Client: Here is the target, Gar1, an H/ACA RNA-protein complex protein from the TACK group: MRKIGRIEKVTRSRNFLVKAEGVIFSDPKDAPILSEDLRMLGIVRDVIGPVDSPYLLVKILVPLDKASEFVGKDVYMPSSKKEWRTLSEKIKREF

And here is the starting nanobody: QVQLVESGGGLVQPGRSLRLSCAASGYTIRLPPMAWYRQAPGKQRELVASIFSNGDTDYADSVKGRFTISRDNGKNTVYLQMNSLKPEDTAVYYCNVFNSDYWGQGTQVTVSS

Here is the predicted structure of the unmutated complex.
Amino acid sequence: MRKIGRIEKVTRSRNFLVKAEGVIFSDPKDAPILSEDLRMLGIVRDVIGPVDSPYLLVKILVPLDKASEFVGKDVYMPSSKKEWRTLSEKIKREF
Amino acid sequence: QVQLVESGGGLVQPGRSLRLSCAASGYTIRLPPMAWYRQAPGKQRELVASIFSNGDTDYADSVKGRFTISRDNGKNTVYLQMNSLKPEDTAVYYCNVFNSDYWGQGTQVTVSS
Repeated sequence: MRKIGRIEKVTRSRNFLVKAEGVIFSDPKDAPILSEDLRMLGIVRDVIGPVDSPYLLVKILVPLDKASEFVGKDVYMPSSKKEWRTLSEKIKREF
Repeated sequence: QVQLVESGGGLVQPGRSLRLSCAASGYTIRLPPMAWYRQAPGKQRELVASIFSNGDTDYADSVKGRFTISRDNGKNTVYLQMNSLKPEDTAVYYCNVFNSDYWGQGTQVTVSS
């Protein structure tokens, strides 16, 4: 899992605004955004802001009445096929 | 507004086939892992099939060789082709993104003589 940044706020349009850590080298559009404990938080819609201080606009996939609880939390993207397989095995166990 | 809509269920005889569809709106399902689940009356929801962004698939033992999951990114839709249906496949079928708390209404599949 690669740490991508931190949730700064919930927007009026029902997105997370994520302050990215460092420079974005590849287009993250459509990428899943996970919590540290691998909960699905959202899907990247867009990259906004200056090149040297970018933000991710993330469509929220958690209940909106709980979305504010994630403000200030670090967020992650899977970076390899093995990480996706690990997520698949966790889902099998959690049912 | 985000939504997952499952469709294609119905009442069929054993040995027949059905194709389920899962259309997503409000977000894109191209990259996250997607899965089909099912829940029979009085039982817990179980994972049936999963598909990853690289095209890899995984299946529950009870459906291997009979069910096929696929993804059409152009339509933002995931499918479950169900062949050689058995009475024990009777359930409500749901699709979802992995580790998501959001669920659609599901689609009923009933396999009975």

Where does it sit?

Consultant: Across the target's C-terminal helix, from Trp84 onward, and neighboring strands and loops that include Asp30, Met40 and Leu61. Numbering is sequential along each chain, with no antibody scheme. All structures and binding effects here are computed, not measured. Each mutant is compared with the parent, the best design so far.

Client: What does p.Arg30Gly/p.Ser53Thr/p.Asp56Glu/p.Phe98Pro do?

Consultant: It is predicted to weaken binding sharply, and no reliable pose emerges. In the parent, Arg30 pairs with target Asp30, Asp56 pairs with target Lys81, and Phe98 rests on the helix. Glycine removes a charge and proline an aromatic ring, but no single replacement can be blamed.

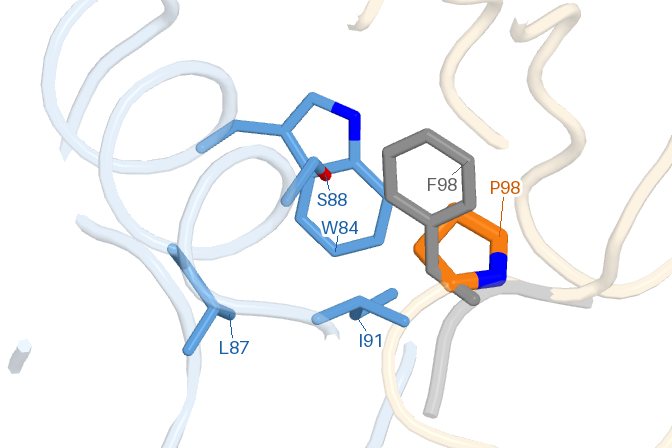
The p.Phe98Pro replacement near target Trp84, Leu87, Ser88 and Ile91, with the old side chain gray, the new one orange and target residues blue. Only one of the repeated predictions is pictured each time, with dashes for its possible hydrogen bonds; the text goes by what most predictions agree on, which may be fewer bonds.

Client: And p.Phe98Leu alone, in CDR3?

Consultant: It ranks far worse, with its placement uncertain. Phenylalanine covers target Leu87, Ser88 and Ile91. Leucine is also hydrophobic, but probably lacks the breadth to cover that surface.

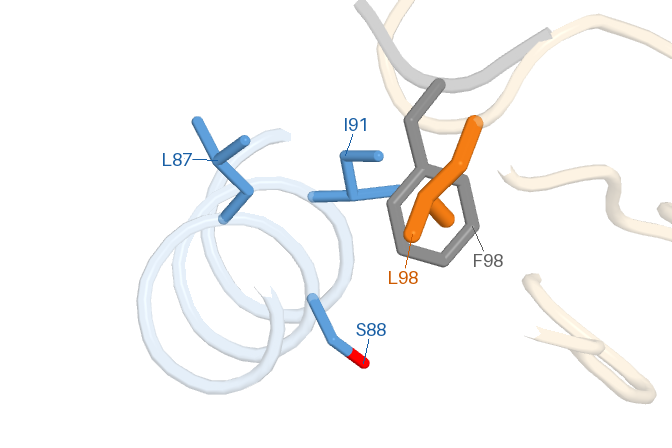
The p.Phe98Leu replacement laid onto the parent's pose, beside target Leu87, Ser88 and Ile91.

Client: What about p.Asn54Gln in CDR2?

Consultant: The modelled interaction gets stronger, so this becomes the parent. Asparagine only grazes target Lys81, while the longer glutamine lies against target Trp84. That packing may outweigh two losses: binder Asp56's salt bridge to Lys81 and binder Tyr37's contact with Ile91.

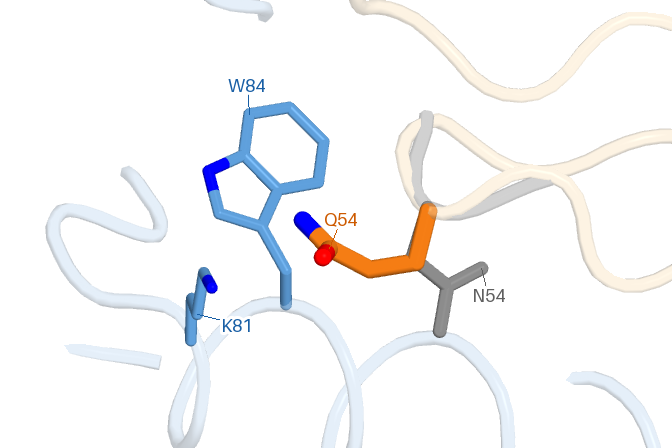
The p.Asn54Gln replacement near target Lys81 and Trp84, with the old binder laid onto the new pose.

Client: How does p.Thr28Ser/p.Phe52Met/p.Ser53Ala/p.Asp101Glu fare?

Consultant: It is expected to enhance affinity greatly, and all four replacements carry forward. Position 52 trades target Lys92 for Trp84 while keeping Ser88 and Ile91; flexible methionine may follow the helix more closely. Ser28, Ala53 and Glu101 keep their predecessors' contacts, including the salt bridge from 101 to target Arg39. Binder Tyr27 also gains target Ile43 and Lys59, and binder Pro33 gains Leu87. The credit belongs to the set.

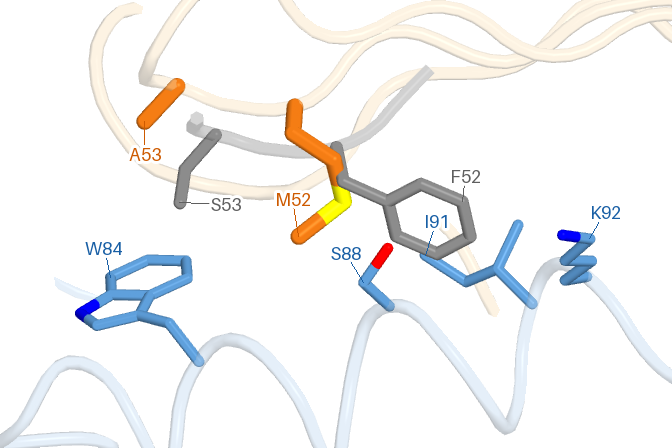
The p.Phe52Met/p.Ser53Ala replacements beside target Trp84, Ser88, Ile91 and Lys92.

Client: What happens with p.Asn99Thr in CDR3?

Consultant: It is predicted to diminish binding severely. Asn99 hydrogen-bonds to the backbone of target Leu38 and pairs backbone to backbone with Met40. Threonine loses those bonds and lies against target Trp84 and Leu87 instead. Its branch close to the backbone may not suit this loop.

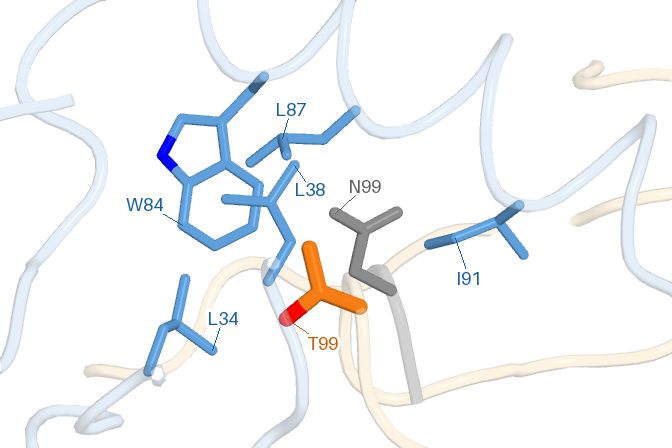
The p.Asn99Thr replacement near target Leu38, Trp84 and Leu87, with the old binder laid onto the new pose.

Client: And p.Asn99Gly?

Consultant: Predicted binding is about unchanged, and the parent stays. Glycine also loses the hydrogen bonds, merely brushing target Met40, and binder Ser100 stops packing there. So those bonds seem dispensable, and threonine's trouble is more likely its shape.

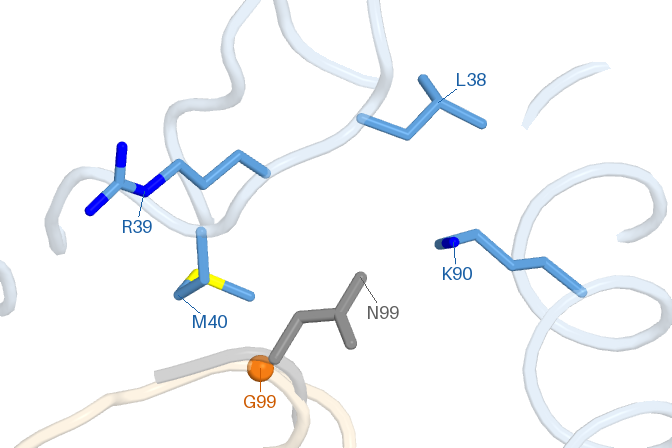
The p.Asn99Gly replacement near target Leu38, Arg39 and Met40.

Client: What does p.Pro32Phe do in CDR1?

Consultant: The modelled interaction gets much weaker, with no dependable pose. Binder Pro32 sits against target Ile43. Phenylalanine may crowd that spot, and it gives up proline's restraint on the loop.

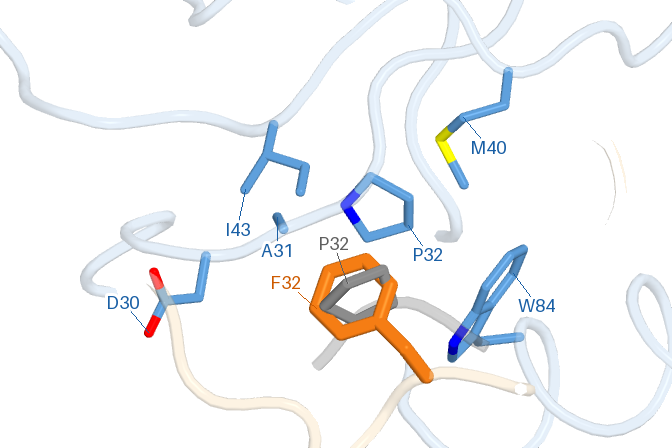
The p.Pro32Phe replacement near target Asp30, Pro32, Met40 and Ile43.

Client: How about p.Arg30Phe/p.Pro32Thr/p.Phe98Trp/p.Asn99Ala?

Consultant: That mutant ranks far worse and has no settled placement. It removes Arg30's salt bridge to target Asp30 and its hydrogen bond to the Lys29 backbone. It also alters the residues facing target Ile43, Ile91 and Leu38, so the individual effects cannot be separated.

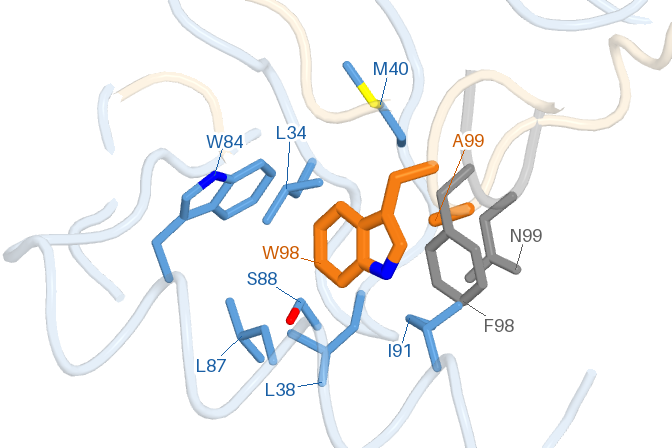
The p.Phe98Trp/p.Asn99Ala replacements near target Leu38, Met40, Leu87 and Ile91.

Client: What about p.Phe98Met?

Consultant: It is expected to reduce affinity substantially. In this parent, Phe98 touches target Ile91 and Glu94; methionine keeps only Ile91. The pose shifts, and binder Pro33 slides from Leu87 and Ile91 to Trp84. As with leucine, a nonaromatic chain seems a poor substitute for the ring.

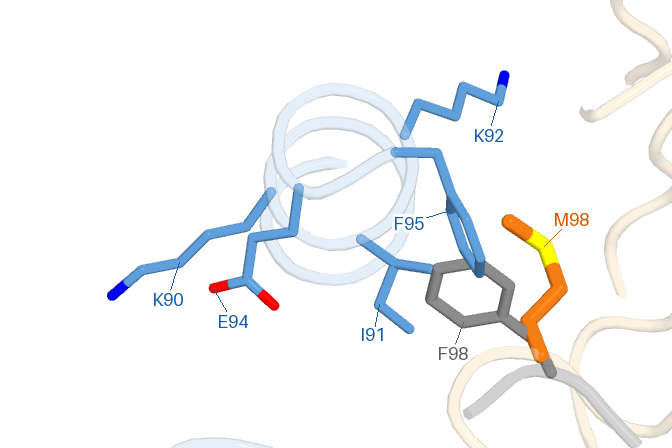
The p.Phe98Met replacement beside target Lys90, Ile91 and Glu94.

Client: And p.Arg30Glu/p.Pro32Tyr/p.Pro33Val/p.Phe98Leu?

Consultant: Binding is predicted to weaken greatly, and the pose is unresolved. Glutamate puts a negative charge where arginine pairs with target Asp30. Both prolines go, including Pro33 against target Leu87 and Ile91, and leucine at 98 has already fared poorly alone. Any of these could contribute.

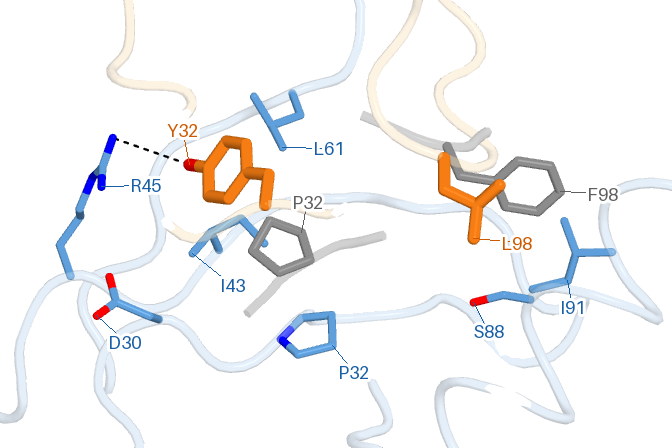
The p.Pro32Tyr/p.Phe98Leu replacements near target Asp30, Ile43, Ser88 and Ile91.

Client: What does p.Phe98Trp do by itself?

Consultant: It is predicted to boost binding, and becomes the parent. Tryptophan keeps target Ile91 and Glu94, adds Leu87 and Lys90, and hydrogen-bonds to Glu94. A broader ring with an NH donor plausibly suits this mix of hydrophobic and charged residues. Its earlier appearance in a poorly ranked combination hid that benefit.

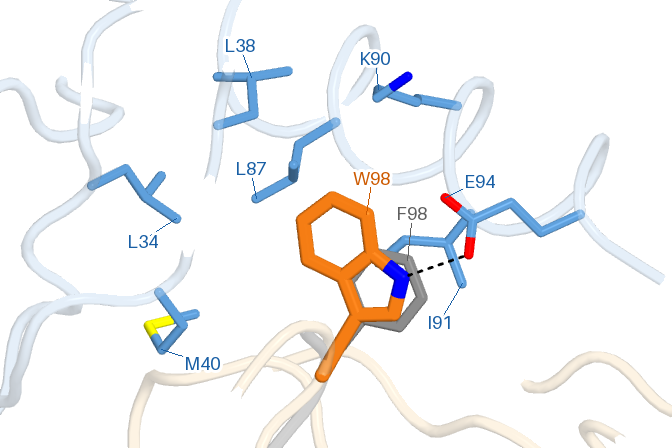
The p.Phe98Trp replacement beside target Leu87, Lys90, Ile91 and Glu94.

Client: How does p.Arg30Ser/p.Leu31Tyr/p.Ser50Gly/p.Tyr59Val compare?

Consultant: It ranks much worse, without a trustworthy pose. Serine cannot reproduce Arg30's salt bridge, tyrosine adds bulk where Leu31 meets target Asp30 and Ala31, and glycine removes Ser50's side chain from beside target Phe95. Tyr59 hardly reaches the target. Which change matters most is unclear.

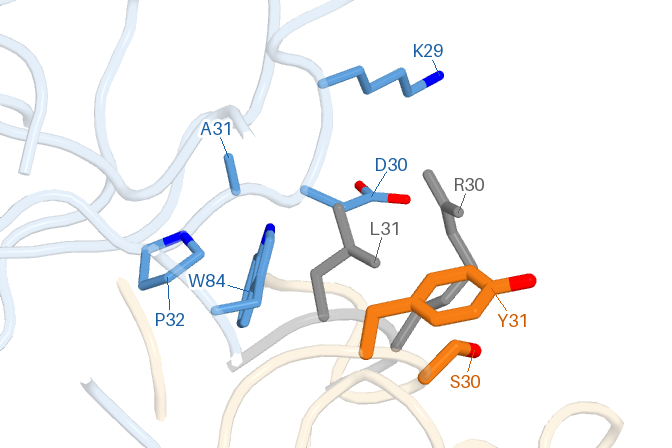
The p.Arg30Ser/p.Leu31Tyr replacements laid onto the parent's pose, near target Lys29, Asp30 and Ala31.

Client: What about p.Pro33Ile in CDR1?

Consultant: Affinity is expected to drop steeply, and no convincing pose appears. Pro33 nestles against target Leu87 and Ile91. Isoleucine offers similar hydrophobicity, so proline's compact shape or backbone restraint is probably what counts.

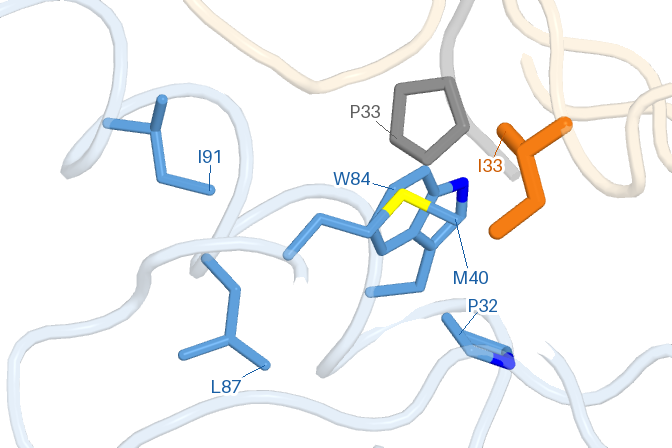
The p.Pro33Ile replacement near target Trp84, Leu87 and Ile91.

Client: And p.Leu31Asn/p.Asp58Gln/p.Tyr59Asp/p.Ser100Thr?

Consultant: The modelled interaction becomes far weaker, and its geometry is uncertain. Leu31 turns polar, and Asp58, which lies against target Lys92 and Phe95, loses its charge. Ser100, which touches target Met40 and bonds to the Leu61 backbone, gains a branch. The damage cannot be assigned among the replacements.

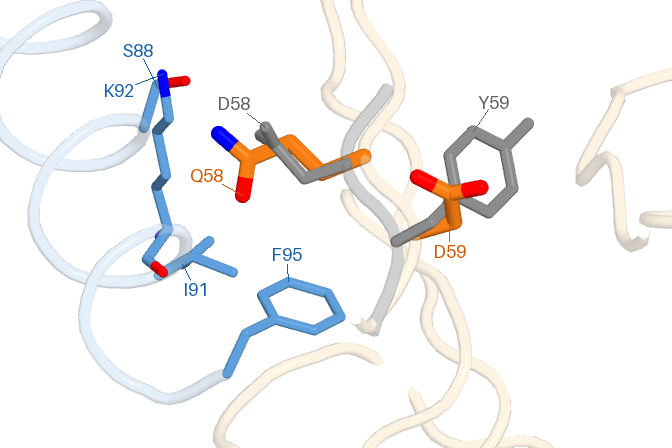
The p.Asp58Gln/p.Tyr59Asp replacements laid onto the parent's pose, near target Lys92 and Phe95.

Client: What happens with p.Gly26Ser/p.Ser28Asp/p.Leu31Gln/p.Tyr102Ile?

Consultant: It is predicted to diminish binding, and the nanobody sits differently. Asp28 forms a salt bridge with target Lys59 and takes over Gly26's backbone hydrogen bond to target Arg45. Gln31 swaps leucine's packing for a backbone bond to target Asp30, and Ile102 settles against Leu61. These new contacts apparently do not make up for leaving the parent's arrangement.

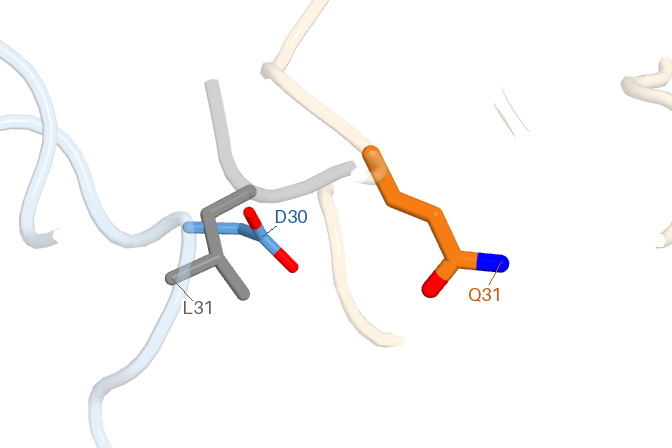
The p.Leu31Gln replacement beside target Asp30, with the old binder laid onto the new pose.

Client: What does p.Met52Tyr do in CDR2?

Consultant: It is expected to reduce affinity sharply. Met52 now spans target Trp84, Leu87, Ser88 and Ile91, whereas tyrosine reaches only Trp84. Binder Pro33 also loses Ile91, and framework Leu47 loses Glu94 and Phe95. The rigid, hydroxyl-tipped ring probably fits the helix less well.

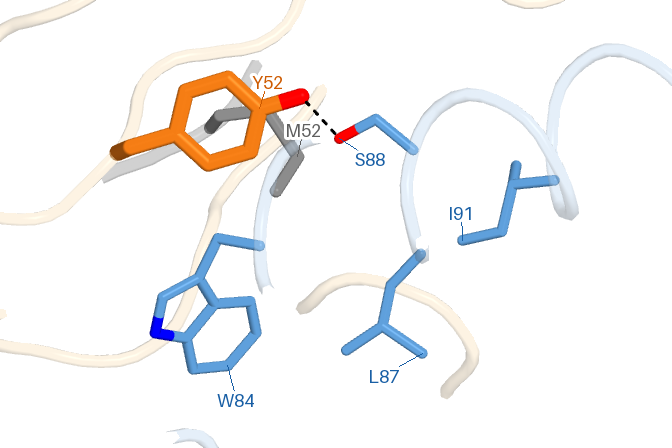
The p.Met52Tyr replacement beside target Trp84, Leu87, Ser88 and Ile91.

Client: And p.Ser28Pro/p.Leu31Phe/p.Ala53Asn/p.Tyr59Asp?

Consultant: It ranks worse and adopts a different pose. Position 28 loses target Asp30, and Phe31 keeps Asp30 but loses Ala31. Asn53 moves from the fringe of target Trp84 onto Asp30 and Ala31, while the Asp59 backbone bonds to target Arg85. The contacts do not single out a cause.

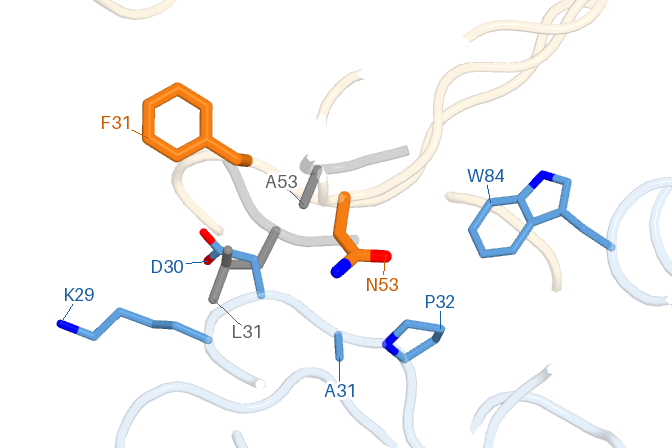
The p.Leu31Phe/p.Ala53Asn replacements near target Asp30, Ala31 and Trp84, with the old binder laid onto the new pose.

Client: Which design comes out best overall?

Consultant: The one carrying p.Thr28Ser/p.Phe52Met/p.Ser53Ala/p.Asn54Gln/p.Phe98Trp/p.Asp101Glu. It ranks far better than the start, and its interface is modelled with confidence.

Its sequence is: QVQLVESGGGLVQPGRSLRLSCAASGYSIRLPPMAWYRQAPGKQRELVASIMAQGDTDYADSVKGRFTISRDNGKNTVYLQMNSLKPEDTAVYYCNVWNSEYWGQGTQVTVSS

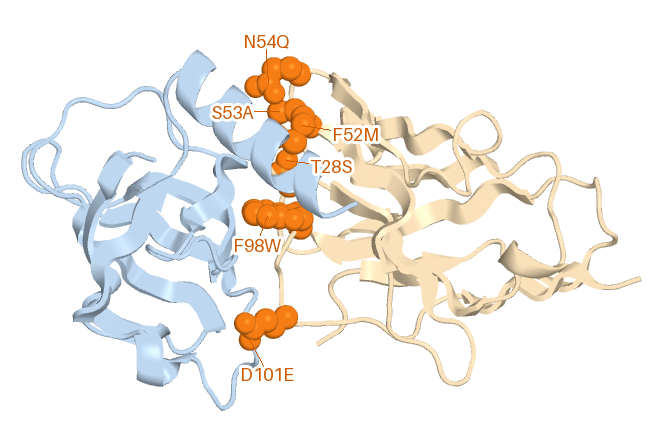
The final complex, with the target pale blue, the binder pale orange and side chains that differ from the start as orange spheres.

Client: So what does this target want from a binder?

Consultant: The predictions favor close coverage of its helix around Leu87 and Ile91. On the binder, that means a broad aromatic ring at 98, best of all tryptophan with its bond to target Glu94, flexible methionine at 52, and compact proline at 33. Glutamine is preferred to asparagine at 54, near target Trp84.

Away from the helix, they favor keeping binder Pro32 against target Ile43. Binder Arg30 and Leu31 around target Asp30 also look worth keeping, though their replacements appear only in combinations. Glu101 supplies a negative charge opposite target Arg39, and position 99 accepts asparagine or glycine.

The changes to avoid are leucine or methionine at 98, tyrosine at 52, threonine at 99, and bulky substitutes for either CDR1 proline. In these predictions, hydrophobicity or an extra salt bridge is not enough without a shape that fits.